A methionine on a helix of the bacteriophytochrome cph2, from Pseudomonadota, marked this binding site. Around it lay leucine, isoleucine and threonine side chains, flanked by a loop rich in small residues.

Target sequence: MAVNVSARQFRQADFVDQLAAILRHSGAEPTRLKLELTESLVLDNVADTITKMNAIKRLGVTFSMDDFGTGYSSLSYLTRLPLDQIKIDRAFVNRLPDNQSDAVIAQTIVTMGRSLGLKVVAEGVENEAQYRFLDSHGCDGYQGYLFSRPLASDDFARFLKQRSS

Starting minibinder, 89 residues: QKKKFYKKFKKLLLEFLKLLFGLDDEKAERLVDQIMELVKNNEEAFPALFKFFYNLMKPFSKEDPEYYELFKKFEKLYEKYKYEREKEQ

The two are predicted to dock like this:
């Protein structure tokens, strides 16, 4: 389960405690929860962000970098952030595999993510051709409407980490 | 002519990735070589890839003098590339 986190929520002094309480009361498994952060959220207060991320990871929750390469920066801290995953924006997936520019960018994001030891997940995967392209180039996971469409030869479910639980 | 732009792009990308990821020279060179191999196979994608890294660098240039100097070099190379491309049209 992936959840976007607003800067206002994250900046609350008791955000970590609130999250822990929600997980306890809901009975949700923390290892199934992934918080999606943006570059702009990180830039608000890098030290506070790192401290809170480490505390939240101790609960078993993981982090994904949202809007990588499209947003406001302080990527100099990227190697210091305890991220687990980055996402390829749907803008780079929509025209795969035929659009050569998007193909190169998607592959570049995969290459960079793997160099950092991060899992790479593609967003907005709508058809098998997009999936096969991304999978053949080392993408680790997928999200999109493809999962809601009945496809007779689709092995896509095996690669759905959200469903393998 | 395009080969000169690729060589300059590769040099600037190497410097950027060393800064961004804190990579030693060997790791940075391997990453850059992998990225440049993608361009060699898809030369029509070079403007998009250049723009991608330009946009990735730009926000850093306002906060860090090393990124600022690198971004200025990147920006000048990108403007030269666009100018030369327009002349070929």
């Amino acid at each position: 389960m992936a959840v976007n986190v607003s800067a206002r929520q994250f900046r609350q002094a008791d955000f970590v405690d609130q999250l822990a309480a929600i997980l306890r009361h809901s009975g949700a498994e923390p290892t199934r929860l992934k918080l999606e952060l943006t570059e702009s959220l990180v830039l608000d207060n890098v030290a506070d962000t790192i401290t809170k991320m480490n505390a939240i990871k101790r609960l078993g929750v993981t982090f994904s970098m949202d809007d990588f390469g499209t947003g406001y920066s302080s990527l100099s801290y990227l190697t210091r952030l305890p991220l687990d995953q980055i996402k390829i924006d749907r803008a780079f997936v929509n025209r795969l595999p035929d659009n050569q520019s998007d193909a190169v960018i998607a592959q570049t994001i995969v290459t960079m993510g793997r160099s950092l030891g991060l899992k790479v997940v593609a967003e907005g995967v709508e058809n098998e051709a997009q999936y096969r392209f991304l999978d053949s180039h080392g993408c680790d996971g997928y999200q999109g409407y493809l999962f809601s469409r009945p496809l007779a030869s689709d092995d896509f479910a095996r690669f759905l980490k959200q469903r393998s639980s | 002519q395009k080969k000169k732009f690729y060589k300059k792009f590769k040099k600037l990308l190497l410097e950027f990735l060393k800064l961004l990821f804190g990579l030693d020279d060997e790791k940075a060179e391997r990453l850059v070589d992998q990225i440049m191999e993608l361009v060699k196979n898809n030369e029509e994608a070079f403007p998009a890839l250049f723009k991608f890294f330009y946009n990735l660098m730009k926000p850093f240039s306002k906060e860090d003098p090393e990124y600022y100097e690198l971004f200025k070099k990147f920006e000048k190379l990108y403007e030269k590339y666009k100018y030369e491309r327009e002349k070929e049209q």

All structures and binding effects described here were computed, and none was measured.

Initially, binder helix 1 touched target L75, M112 and L116, helices 2 and 3 lay along the target helix bearing V104, T108 and M112, and the following loop met target S73 to S76. Each design was built on and compared with the best so far, called the parent.

## Design 1: F52N

F52N, in binder helix 3, made binding far less likely, by the model. The phenylalanine had rested against target G69, I105 and I109, whereas the variant could not be placed reliably. A small amide was probably a poor match for this nonpolar patch.

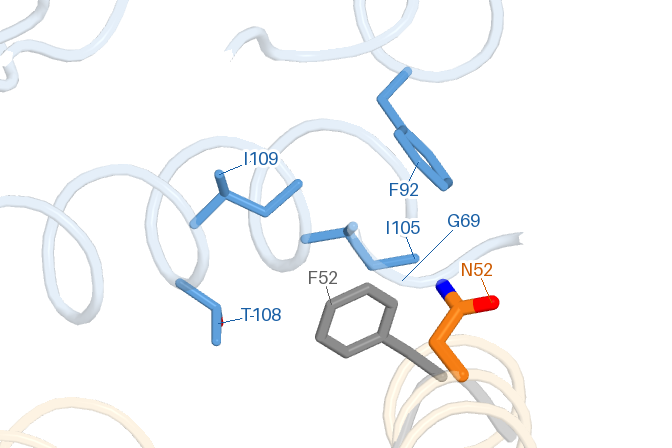
F52N laid onto the parent's pose, with the old side chain gray, the new one orange, and target residues including G69, I105 and I109 blue. Each close-up shows one of several predicted models, with close polar atoms joined by dashes; the text goes by what most predictions agree on, which may be fewer bonds.

## Design 2: F60N

The loop substitution F60N raised predicted affinity and was carried forward. The ring had covered target S74, L75 and S76, while asparagine met target L43 instead. Binder F21 lost target M112, and binder E63 lost its hydrogen bond to target S74, so the contacts did not readily explain the gain.

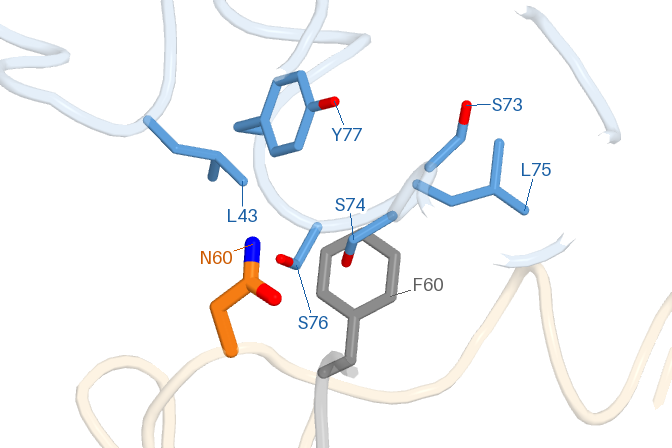
F60N with target L43 and S73 to Y77.

## Design 3: Q34E, F52G

Together, Q34E and F52G were computed to be highly unfavorable. In the parent, binder Q34 on helix 2 touched target T111, and binder F52 touched target G69, F92, I105 and I109. No dependable binding arrangement emerged for the variant. Given design 1, losing the ring was the likelier cause, although Q34E may have contributed.

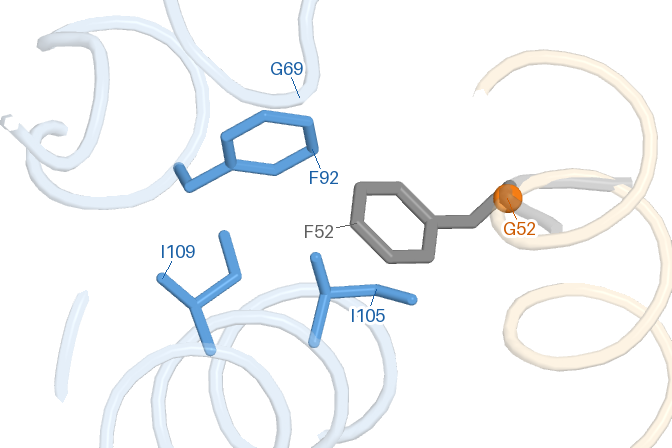
F52G with target G69, F92, I105 and I109.

## Design 4: F16M, L20A, N55R

With F16M and L20A in helix 1 and N55R in helix 3, this design was expected to be a stronger binder and became the parent. Binder position 16 made no lasting contact before or after. Binder A20 stayed against target L75 and added a hydrogen bond from its backbone to target T79. Where asparagine had only grazed target G71 and S73, the longer arginine hydrogen-bonded to the backbone of target T70. Binder F52 and L56 also gained target M112, while binder F21 lost target L78. No single substitution could be credited.

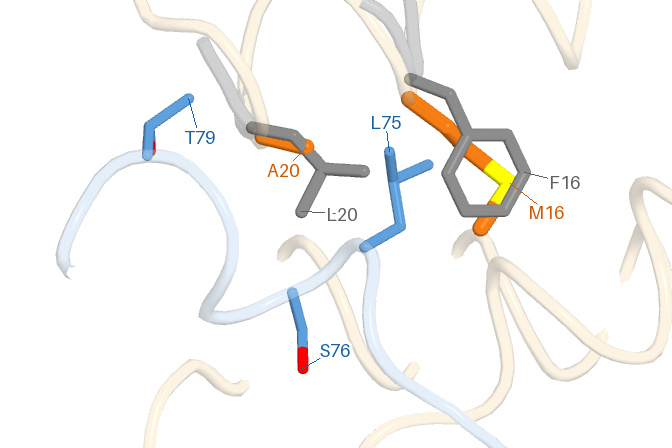
L20A and F16M with target L75, S76 and T79.

## Design 5: I35V, L49T, Y67F

Predicted affinity was lower with I35V, L49T and Y67F, in helices 2, 3 and 4 respectively. Binder I35 had packed against target T108, and L49 against target V104 and T108; valine merely brushed T108, and threonine V104. Binder position 67 lost its faint contact with target L75 and S76. The shorter side chains plausibly loosened the fit along the target helix.

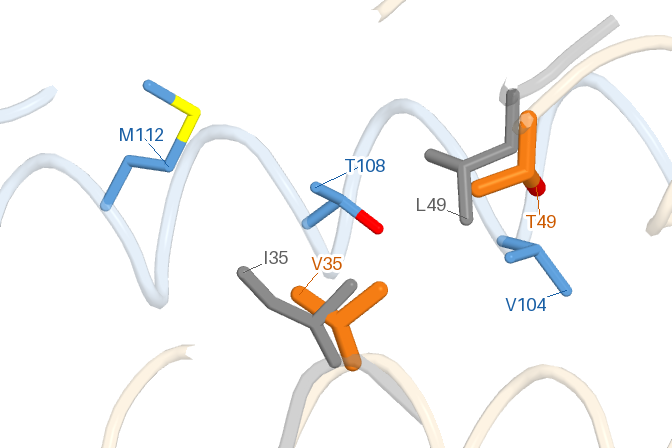
L49T and I35V with target V104, T108 and M112.

## Design 6: Q34F, L56V

Q34F and L56V left predicted affinity about the same, and the parent stayed. Binder position 34 still touched target T111. In helix 3, valine exchanged leucine's contacts with target F68 and M112 for G69, kept the backbone hydrogen bond with target L75 and added one with S74. Losses elsewhere, including binder A20 against target L75, may have offset any gain.

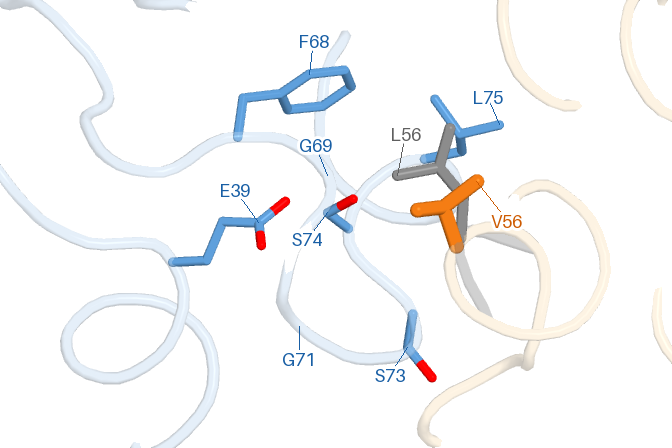
L56V with target F68, G69, S74 and L75.

## Design 7: A20F, E44Q, Y67R

The combination of A20F, E44Q and Y67R was less likely to bind, by the model. Binder F20 kept alanine's contacts, position 44 stayed at the fringe of target Q100 and S101, and binder R67 gained a hydrogen bond to the backbone of target S76. However, binder F52 and L56 lost target M112, and binder R55 lost its bond to target T70, which perhaps cost more.

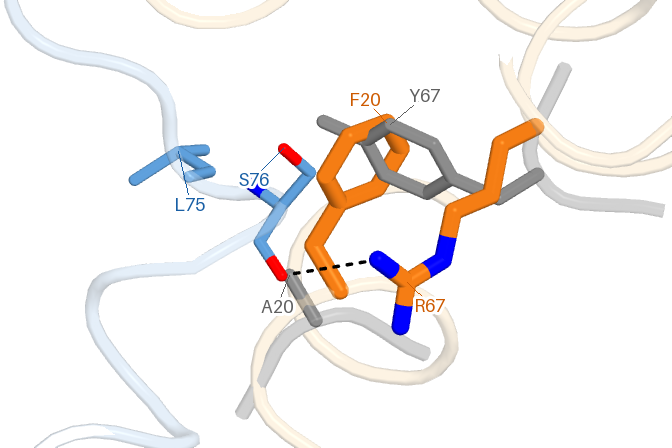
A20F and Y67R with target L75 and S76.

## Design 8: L38N

L38N, in helix 2, was computed to be roughly neutral and was not kept. Both side chains lay against target Q107, suggesting that this position did not need to be hydrophobic.

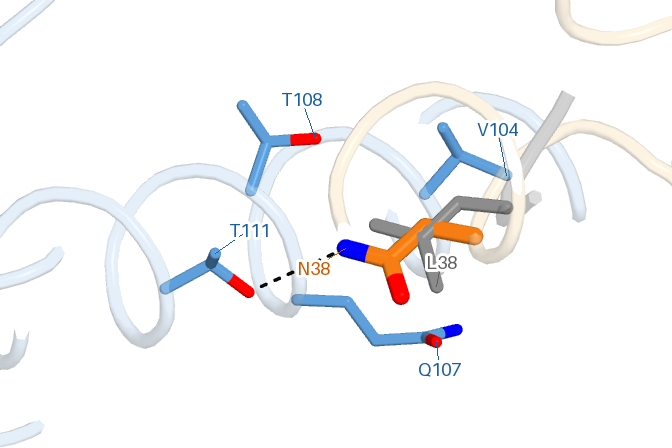
L38N with target V104, Q107, T108 and T111.

## Design 9: F53Y, K58Q

The design carrying F53Y and K58Q was about as likely to bind as the parent, by the model, and was set aside. In helix 3, phenylalanine had touched target T108 and M112; tyrosine retained only T108, adding a hydrogen bond to it. Binder loop position 58 remained peripheral. New polar contacts may have balanced lost packing, such as binder L31 against target M112.

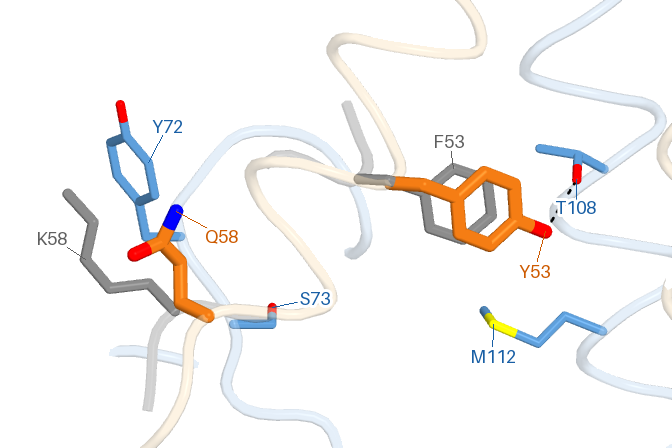
F53Y and K58Q with target Y72, S73, T108 and M112.

## Design 10: A48S, L56W

A48S and L56W, both in helix 3, were expected to give a weaker binder. Serine hydrogen-bonded to target S101, which alanine had scarcely reached. Tryptophan kept leucine's contacts with target F68, L75 and M112 but lost the backbone bond with L75. Its bulk may have displaced the binder's main chain, though the serine could also have been responsible.

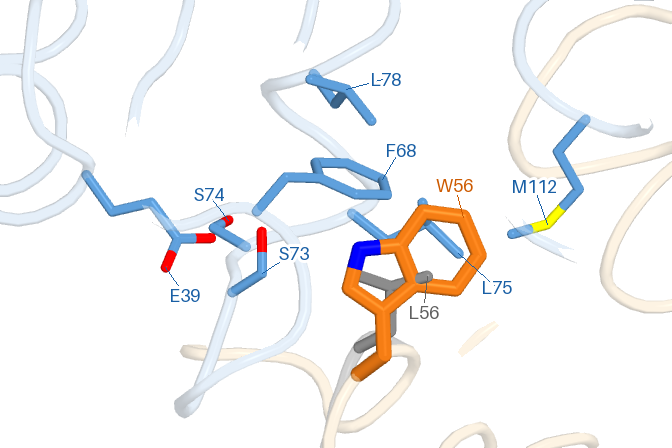
L56W with target F68, L75, L78 and M112.

## Design 11: A20S, L56F

Pairing A20S with L56F lowered predicted affinity. Binder S20 still touched target L75 but no longer bonded to T79. Binder F56 extended its packing to target S73 and L78 yet, like tryptophan, lacked the backbone bond with L75. Broader side-chain contact apparently did not compensate for the missing hydrogen bonds.

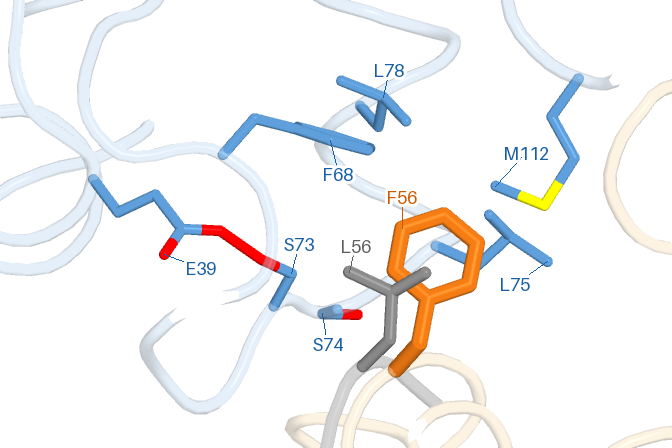
L56F with target F68, S73, L75, L78 and M112.

## Design 12: A45H, P59Q

A much weaker binder was expected from A45H in helix 3 and P59Q in the following loop. Histidine added target Q100 to alanine's contact with V104, and glutamine met target Y72, whereas proline had skimmed S76. Binder N60 gained a hydrogen bond to target L75, but binder A20 and R55 lost theirs to target T79 and T70. These shifts only partly explained so large a drop.

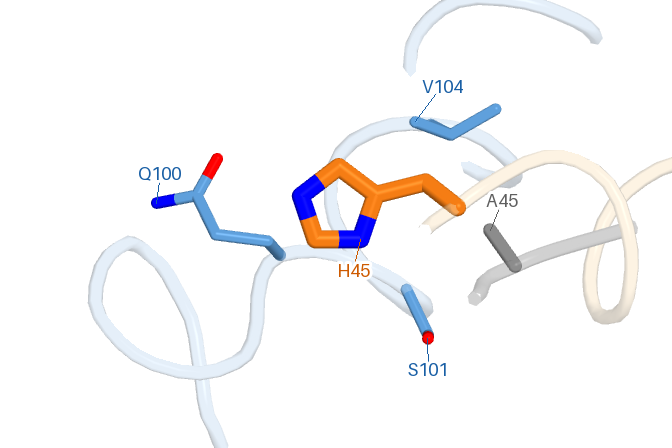
A45H with target Q100, S101 and V104.

## Design 13: A45E, N60D

A45E with N60D was computed to be unfavorable. Both positions kept their partners, target V104 and Y77, and gained hydrogen bonds, to target S101 and S76 respectively. Meanwhile binder I35 lost target T108, binder F52 lost target M112, and binder R55 lost its bond to target T70. Those losses, or the cost of stripping water from carboxylates, may have outweighed the new bonds.

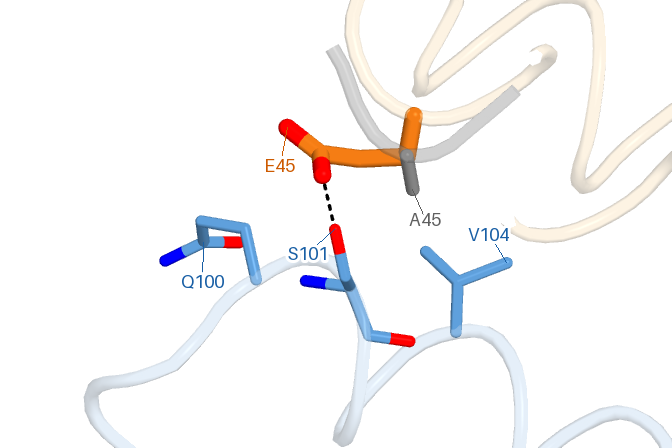
A45E with target Q100, S101 and V104.

## Design 14: L49K

Predicted affinity was far lower with L49K alone. Leucine had covered target V104 and T108 from helix 3, and the lysine variant had no trustworthy placement. That largely nonpolar surface probably could not accommodate a buried charge.

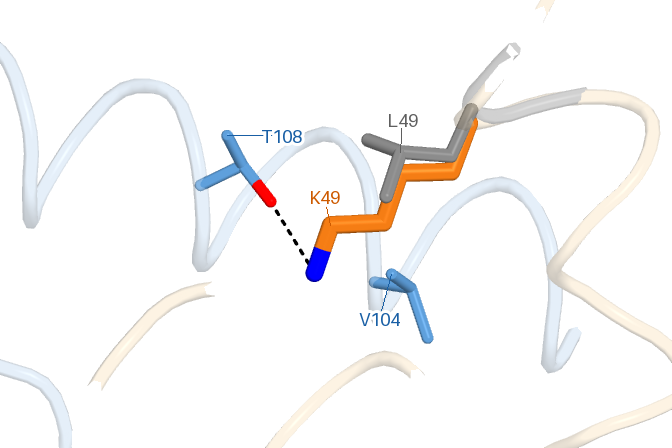
L49K with target V104 and T108.

## Design 15: L38F, A48M, L56K

L38F, A48M and L56K made little difference to predicted affinity and were not adopted. Binder F38 spread from target Q107 onto V104, T108 and T111, and binder M48 settled against target S101 and I105. Lysine lost target F68 and M112 but kept the L75 backbone bond, adding a salt bridge with target E39 and hydrogen bonds to G71 and S73. Why these additions brought no net gain was unclear.

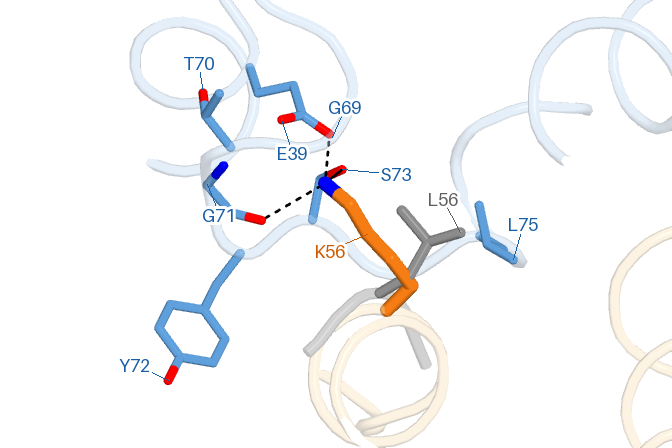
L56K with target E39, G69, G71, S73 and L75.

## Design 16: L38T, L56I

L38T and L56I were computed to be favorable, making this design the parent. Threonine kept target Q107 and added V104. Isoleucine gave up target F68 and M112 but lay against S74 and L75, with backbone hydrogen bonds to both. Binder V39 gained target V104, binder N42 traded that contact for a bond to target Q100, and binder R55 bonded to the backbone of target G69. Beta-branching at position 56 may have encouraged the backbone pairing, but valine had paired similarly in a neutral design, so neither substitution could take sole credit.

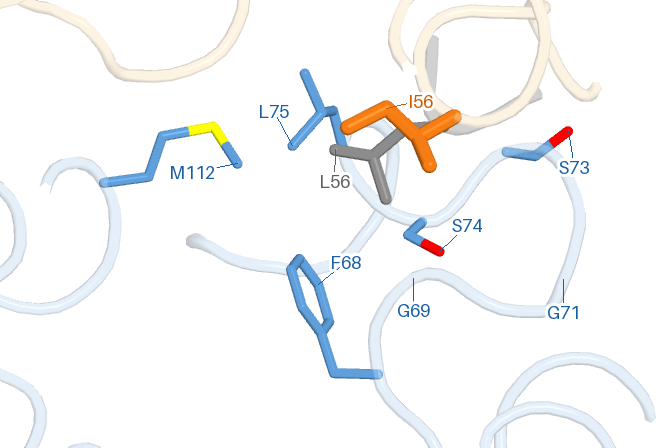
L56I with target F68, S74, L75 and M112.

## Design 17: A48L

By the model, A48L was far less likely to bind. Leucine touched target S101, as alanine had, but binder R55 and I56 lost their backbone bonds with target S73 and S74. Its branched bulk may have shifted helix 3. Size alone seemed an incomplete explanation, since flexible methionine had been tolerated alongside other substitutions in design 15.

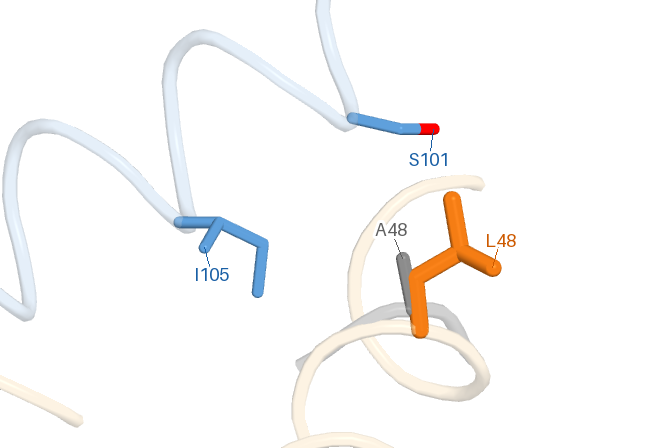
A48L with target S101 and I105.

## What the predictions favored

Design 16 was the best overall, with far higher predicted affinity than the start and a confidently modelled interface. It carried F16M, L20A, L38T, N55R, L56I and F60N.

Final sequence: QKKKFYKKFKKLLLEMLKLAFGLDDEKAERLVDQIMETVKNNEEAFPALFKFFYRIMKPNSKEDPEYYELFKKFEKLYEKYKYEREKEQ

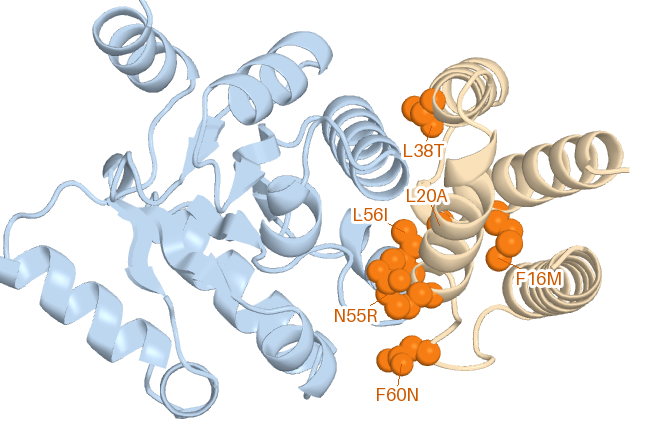
The final complex, with the target pale blue, the binder pale orange, and side chains differing from the start as orange spheres.

The predictions favored a hydrophobic face against the target helix: an aromatic ring at binder position 52 for target I105, I109 and M112, and leucine at binder position 49 for target V104 and T108. Binder F21, L31, I35 and F53 completed that face, while position 38 tolerated polar side chains.

Along target G69 to L75, they favored hydrogen bonds to the main chain, made in the best design by arginine at binder position 55 and isoleucine at 56. Asparagine was preferred to phenylalanine at binder position 60, and alanine remained at 20, 45 and 48.

The clearest things to avoid were losing the ring at binder position 52, lysine at 49 and leucine at 48. Aromatics at 56 and larger residues at 45 also looked unfavorable, though they were tried only in combinations. Extra hydrogen bonds often failed to raise predicted affinity when existing packing or backbone bonds were lost.